# Fitting a minibinder to a helix-turn-helix protein

The target was a DNA-binding helix-turn-helix (HTH) domain-containing protein from Thermodesulfobacteriota, possibly a single domain of it: MPALLTKENRPLYFPLFLKEARDAFEKGYIVNLLELTKGNVSRAAELAGKYRTDFYNLLKKHHLKSEDFKNR

The starting design was a minibinder of 76 residues: SEEELTEEEREAAIIYIKLKIEVVLIVKRRAREQGASREEIKRRLRRLREELKDINRGPNVRRVAEKVFEEILALD

Computed backbone of the complex, before any changes:
Amino acid sequence: MPALLTKENRPLYFPLFLKEARDAFEKGYIVNLLELTKGNVSRAAELAGKYRTDFYNLLKKHHLKSEDFKNR
Amino acid sequence: SEEELTEEEREAAIIYIKLKIEVVLIVKRRAREQGASREEIKRRLRRLREELKDINRGPNVRRVAEKVFEEILALD
């Protein structure tokens, strides 16, 4: 699990490290919600307490496609 | 128990808490490696909390995560 923030990706300053940590956490959470809901974006957004539109923007931000999580 | 949660809601809360704990531990470890004081570590963890507060807005998940975060802040 420590792959979120390896030594190889060390930021120079704490503010940059913090932004990288936030983005990694955000992506990891979204991926796990899509896995849990088997690609059901509406259910994943509901679990995250976000409007569907906001959740789709997060998918775009992290280059994720709900199709990749459907029915595995 | 607090509120009635579906199985999916419970699983989502567990996922959120697990990831938050992992990120907090990484921030603490890095600060210690850099020689940060106890007060600086607390400051960094509070800033982390602010950065993470909007990622999940579900009321049940947020409430549990805040309790866990406060417990971590109390550790030395």
């Amino acid at each position: 699990m420590p792959a979120l923030l390896t030594k190889e990706n060390r930021p120079l300053y704490f503010p940059l490290f913090l932004k990288e940590a936030r983005d990694a956490f955000e992506k990891g959470y979204i991926v796990n919600l899509l896995e849990l809901t088997k690609g059901n974006v509406s259910r994943a957004a509901e679990l995250a307490g976000k409007y569907r539109t906001d959740f789709y923007n997060l998918l775009k931000k992290h280059h994720l496609k709900s199709e990749d999580f459907k029915n595995r | 128990s607090e509120e009635e949660l579906t199985e999916e809601e419970r699983e989502a809360a567990i996922i959120y808490i697990k990831l938050k704990i992992e990120v907090v531990l990484i921030v603490k470890r890095r600060a210690r490696e850099q020689g940060a004081s106890r007060e600086e570590i607390k400051r960094r963890l509070r800033r982390l909390r602010e950065e993470l507060k909007d990622i999940n807005r579900g009321p049940n998940v947020r409430r549990v995560a805040e309790k866990v975060f406060e417990e971590i802040l109390a550790l030395d």

The site lay mostly along the target's helices. At one end, target Phe14, Phe17 and Leu18 formed a hydrophobic patch facing the binder's first and second helices. In the middle, the target's Phe25 and Tyr29 rings met binder residues including Tyr16 and Leu19. At the other end, target Leu36, Arg43 and Leu47 received the beginning of binder helix 1, while the loop after helix 2 ran beside target Ala48, Gly49 and Lys50.

All the structures and outcomes here were computed rather than measured, with each predicted complex judged at its interface. Each mutant was made from the current lead, initially the starting design, and compared with it.

## The edges of the site and helix 2

The first mutant combined R44E in helix 2 with G58F in the loop, and it was a poorer predicted binder. Binder Arg44 had rested against target Phe14, and glutamate reached both Phe14 and Leu18. Binder Gly58 had grazed target Ala48 and Gly49, whereas phenylalanine only brushed Leu47. Helix 1 gained some contact, but binder Glu51 left target Leu18, and binder Asn56 lost its packing against target Tyr29 and Ala48. The bulky ring may have disturbed the loop, although this mutant could not separate the edits.

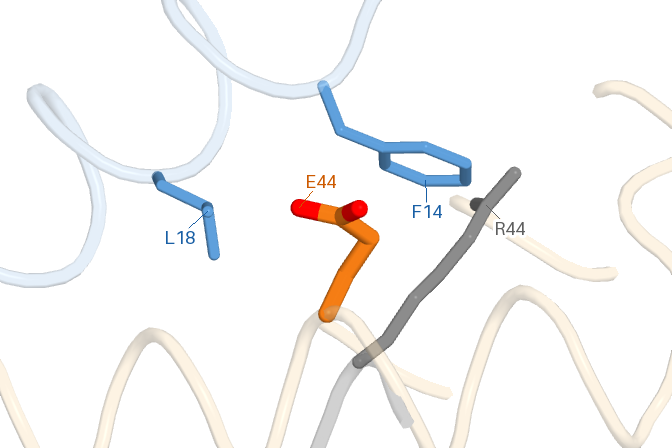
R44E beside target Phe14 and Leu18, with the old side chain in gray, the new one in orange and the target's residues in blue. Each close-up shows one of several predicted models, with close polar atoms joined by dashes; the text follows the consensus of the predictions, so the two can differ.

E22L, in binder helix 1, weakened predicted binding. Neither the glutamate nor the leucine made steady contact with the target, so the contacts did not explain the result.

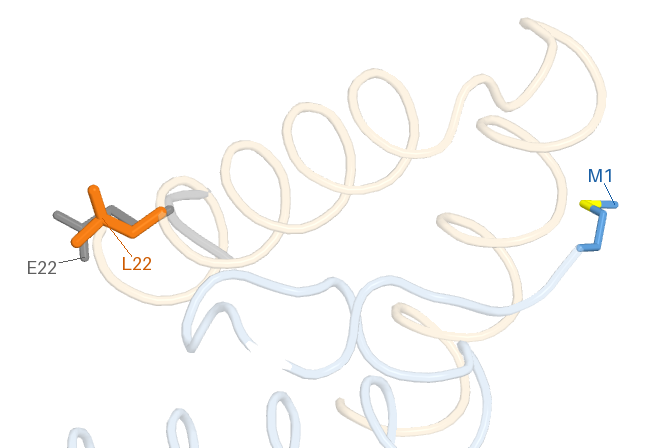
The binder's E22L edit, shown with target Met1.

Pairing R44I with L52V in helix 2 left predicted binding about the same. Binder Ile44 still met target Phe14, and the smaller Val52 kept leucine's contacts with target Arg22 and Phe25. Nearby, binder Ile55 gained target Tyr29, while the salt bridge between binder Glu51 and target Arg22 disappeared. Those changes may have offset each other, and neither edit was kept.

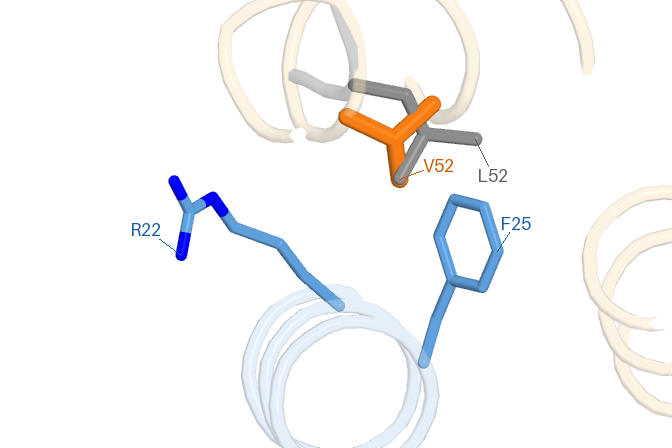
L52V next to target Arg22 and Phe25.

## Helix 1, from target Leu47 to Phe25

A12Y made a far poorer predicted binder. Binder Ala12 had sat against target Leu47, and with tyrosine in its place the complex could not be modelled reliably. There were no trustworthy new contacts to inspect, but a plausible inference was that a large ring could not fit where a methyl group had been.

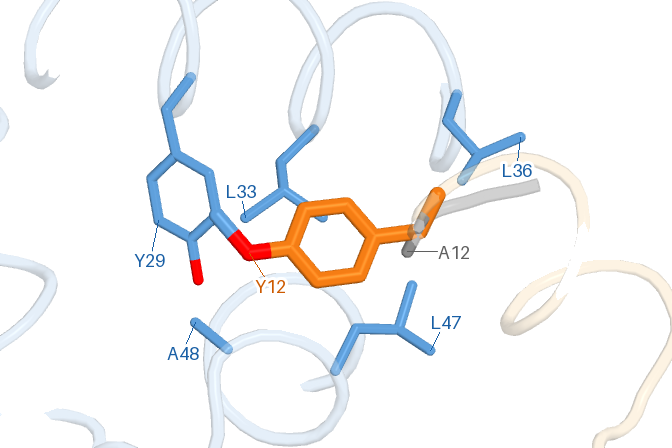
A12Y among target Tyr29, Leu33, Leu36, Leu47 and Ala48.

With L19I in helix 1 and L48M in helix 2, predicted binding was far weaker. Binder Leu19 had lain across target Phe25, Gly28 and Tyr29, and binder Leu48 against target Leu18. The mutant's placement on the target was uncertain. Isoleucine matches leucine in size but branches closer to the backbone, which might suit closely packed helices badly. The methionine could also have contributed.

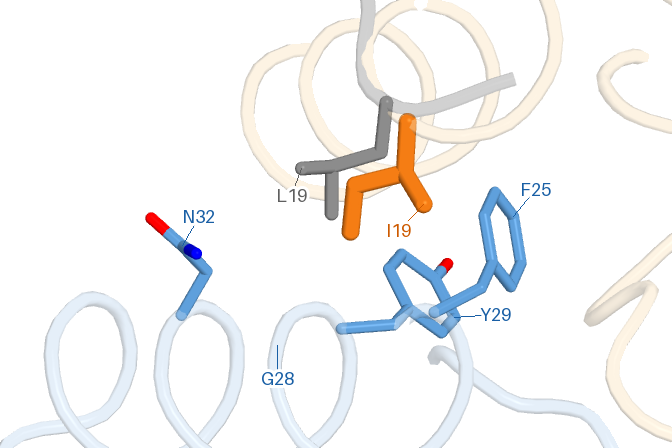
L19I laid onto the earlier design's pose, with target Phe25, Gly28, Tyr29 and Asn32.

The mutant carrying E8R and E9Q, early in helix 1, was a poorer predicted binder. Both positions still touched target Leu47, and binder Leu5 picked up target Glu46. However, binder Glu8 had formed a salt bridge with target Arg43, and its replacement put two positive charges close together. Trading attraction for repulsion was the likeliest explanation, though E8R was not tested alone.

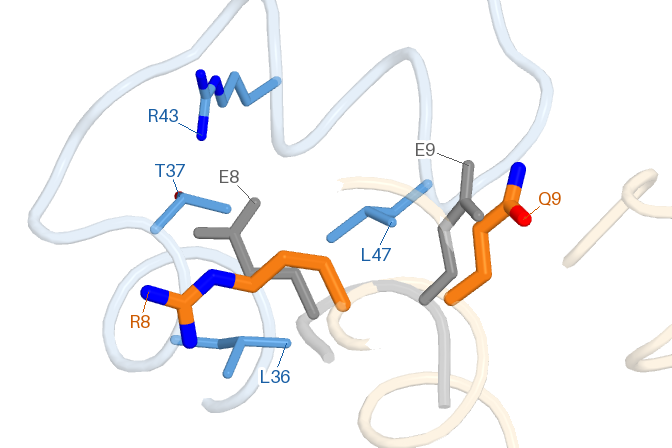
E8R and E9Q near target Leu36, Thr37, Arg43 and Leu47.

L19E and E22K together made little difference to predicted binding and were not carried forward. Binder Glu19 kept leucine's contacts with target Phe25 and Gly28, gave up Tyr29, and formed a hydrogen bond to target Asn32. Binder Lys22, like the glutamate before it, found no steady partner. Glutamate's methylene groups may have supplied some of leucine's packing while its charged tip reached a polar neighbor.

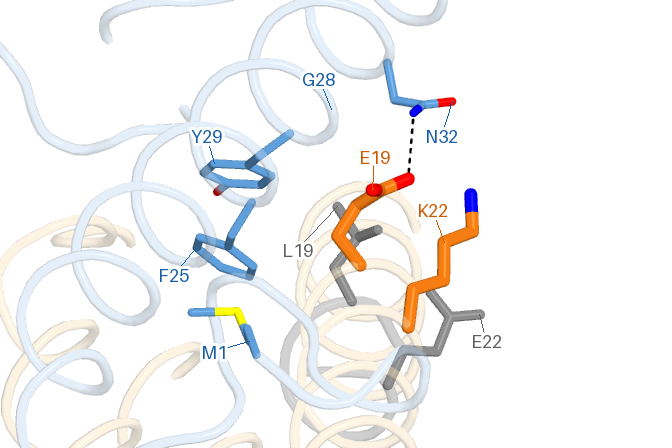
L19E and E22K with target Met1, Phe25, Gly28, Tyr29 and Asn32.

Combining V23E in helix 1 with V61I in helix 3 gave much weaker predicted binding. Binder Val23 had leaned on target Phe25, while Val61 had only skimmed target Tyr29. No dependable arrangement of the complex emerged for the mutant. Burying a charge against the aromatic ring was a reasonable suspect, but an effect from helix 3 could not be excluded.

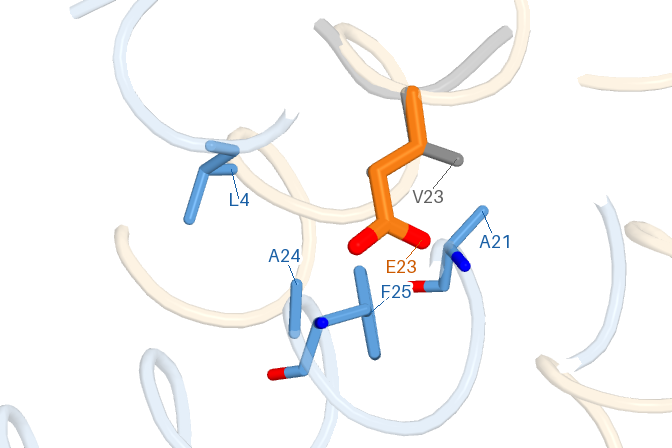
V23E laid onto the earlier design's pose, beside target Leu4, Ala21, Ala24 and Phe25.

Predicted binding was essentially unchanged by E8D with R44L. The shorter binder Asp8 preserved the salt bridge to target Arg43 and the contact with Leu47, and it also met Leu36. Binder Leu44 touched target Leu18 as well as Phe14, and binder Arg30 gained a salt bridge to target Glu20. The result fitted the idea that charge mattered more than length at binder position 8. Despite the added contacts, the starting design remained the current lead.

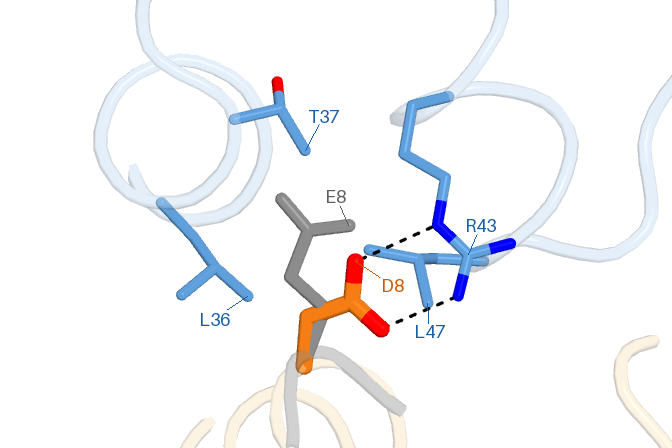
E8D facing target Leu36, Thr37, Arg43 and Leu47.

## Around target Phe25 and Tyr29

K20L, in helix 1, produced a better predicted binder and became the current lead. Binder Lys20 had pressed against target Phe25, yet leucine only brushed that ring, so extra contact did not explain the gain. Removing a charge beside a hydrophobic surface may have helped, as may leucine's strong tendency to form helices.

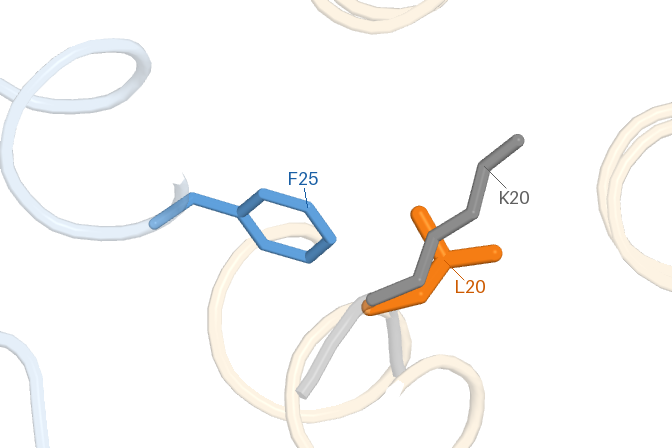
K20L beside target Phe25.

The neighboring edits L19V and L20V weakened predicted binding sharply. Binder Val19 still reached target Phe25 but lost Gly28 and Tyr29, while Val20 met Phe25 more fully than Leu20 had. A backbone hydrogen bond between binder Glu51 and target Arg22 also went. Valine, like isoleucine, branches at its first side-chain carbon, whereas leucine and glutamate do not. That pattern suggested that shape mattered at binder position 19, though every edit there came with another.

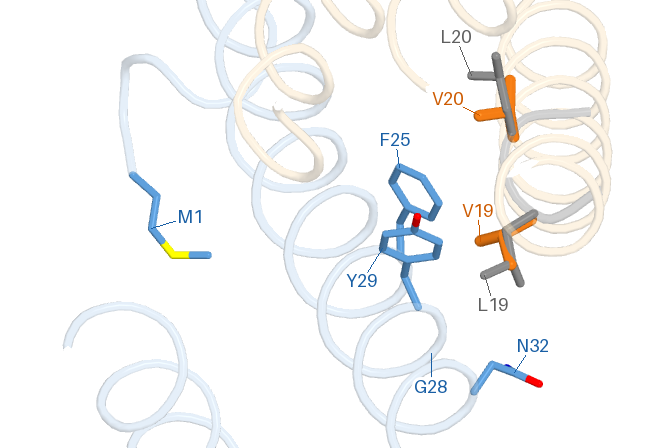
L19V and L20V with target Met1, Phe25, Gly28, Tyr29 and Asn32.

The I15A mutant was a poorer predicted binder. From helix 1, binder Ile15 had touched target Tyr29 and Asn32, but alanine reached only Asn32. Binder Asn56 also lost its hydrogen bond to the backbone of target Leu47. The larger side chain probably filled space beside the tyrosine and may have helped seat the nearby loop.

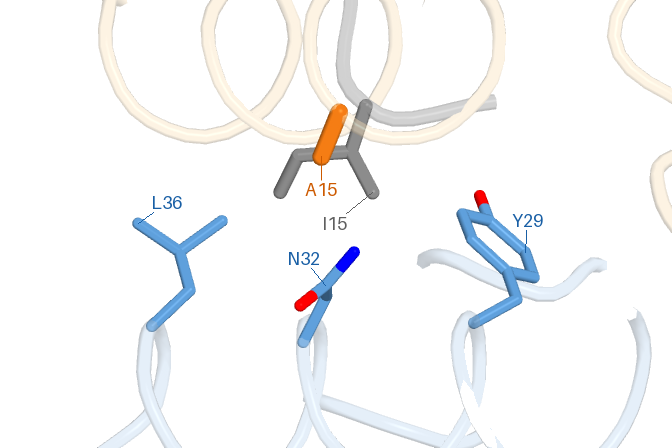
I15A opposite target Tyr29, Asn32 and Leu36.

## The two ends of helix 1

Q34A, late in helix 1, was paired with R44E, and predicted binding stayed about level. Binder Gln34 had lacked a steady partner, and alanine just grazed target Arg10. Binder Glu44 again added target Leu18 to the contact with Phe14. The binder shifted on the target: its Ala31 gained target Phe14, for example, while its Arg47 and Glu51 left target Leu18. Contacts seemed to have been redistributed with no net benefit, and the K20L design remained the current lead.

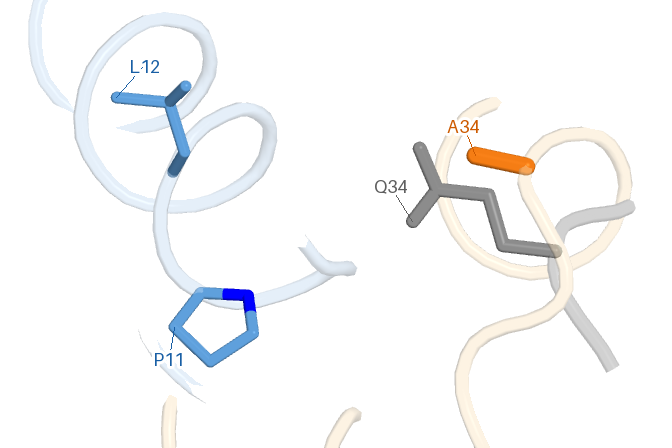
Q34A near target Pro11 and Leu12.

A12I led to weaker predicted binding. Where binder Ala12 had touched target Leu47, isoleucine also met Tyr29, Leu33 and Leu36. Hydrophobic neighbors would normally suit isoleucine, but alongside the tyrosine result, this suggested a space too tight for it. A side chain can touch more residues simply because it crowds them.

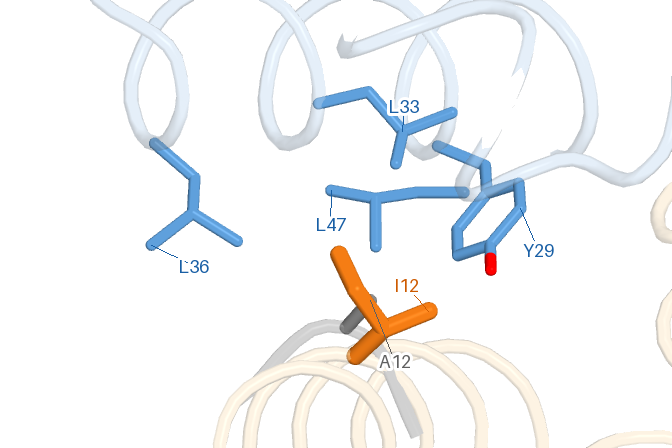
A12I among target Tyr29, Leu33, Leu36 and Leu47.

A12W, together with E51L in helix 2, yielded a far poorer predicted binder. Binder Trp12 met target Tyr29 and Leu33 in place of Leu47. Around it, binder Glu9 lost target Leu47, binder Ile15 lost target Tyr29, and binder Asn56 lost its hydrogen bond to the target backbone. Binder Leu51 kept glutamate's packing with target Leu18 and Arg22 but could not form the salt bridge. Tryptophan probably pushed its neighbors out of place, and the missing charge may have added to the cost.

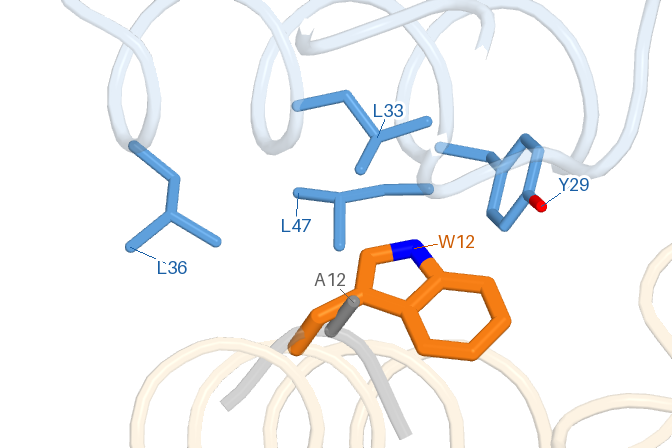
A12W with target Tyr29, Leu33, Leu36 and Leu47.

## The hydrophobic patch and the loop

With L48F in helix 2 and R57N in the loop, predicted binding was stronger, and both edits joined the current lead. Binder Leu48 had touched target Leu18, and phenylalanine extended across Ala21 and Arg22 as well. Binder Asn57 made no steady contact, giving up arginine's backbone hydrogen bond with target Ala48 and its packing against Gly49, but also removing a positive charge near target Lys50. Target Leu18 gained binder Val27 while losing binder Arg47 and Glu51. Broader packing by the ring, relief of repulsion, or both could have accounted for the gain.

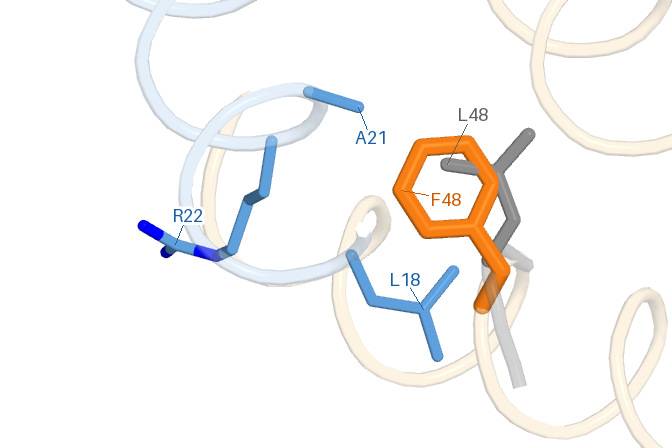
L48F beside target Leu18, Ala21 and Arg22.

Q34A combined with the loop edit G58V gave a better predicted binder, and both were kept. In the current lead, binder Gln34 had touched target Phe14 and hydrogen-bonded to the backbone of Leu12; alanine simply nestled against Leu12. Binder Val58 lightly touched target Leu47, Ala48 and Gly49, where glycine had made no steady contact. Binder Asn57 now formed the backbone hydrogen bond with target Ala48 and lay against Gly49, although binder Arg30 lost target Phe14. Valine may have steadied the loop by limiting its flexibility, but neither edit was tested alone.

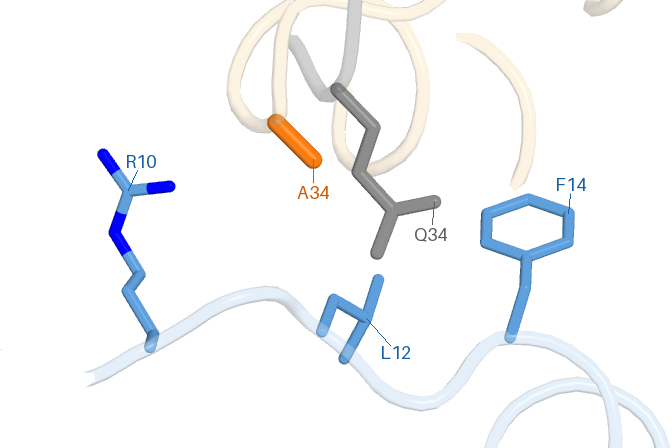
Q34A with target Arg10, Leu12 and Phe14.

## What this target wants from a binder

The best design carried K20L, Q34A, L48F, R57N and G58V, and it was a far better predicted binder than the starting design.

Its sequence was: SEEELTEEEREAAIIYIKLLIEVVLIVKRRAREAGASREEIKRRLRRFREELKDINNVPNVRRVAEKVFEEILALD

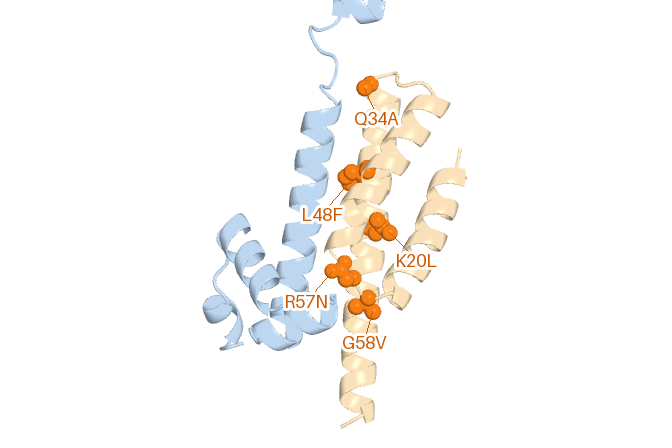
The whole final complex, with the target in pale blue, the binder in pale orange and the side chains that differ from the start as orange spheres.

The predictions favored a largely hydrophobic face over target Phe25 and Tyr29, supplied by binder Ile15, Tyr16, Leu19, Val23, Leu52 and Ile55. Single edits gave the clearest guidance: a small alanine at binder position 12, the bulk of isoleucine at 15, and leucine over lysine at 20. Glutamate was also preferred to leucine at binder position 22, for no evident reason at the interface.

Paired edits pointed less firmly to an acidic side chain at binder position 8, opposite target Arg43, and an aromatic ring at 48, over target Leu18, Ala21 and Arg22. The favored design also had alanine at 34 and a loop of Asn56, Asn57 and Val58, whose asparagines hydrogen-bonded to target Tyr29 and to the target backbone at Ala48 and Gly49. Binder position 44 appeared tolerant of several kinds of side chain.

The predictions argued most clearly against bulk at binder position 12 and against trimming 15 to alanine. More tentatively, they disfavored isoleucine or valine at 19, an acidic residue at 23, phenylalanine at 58, and positive charges beside target Arg43 or Lys50.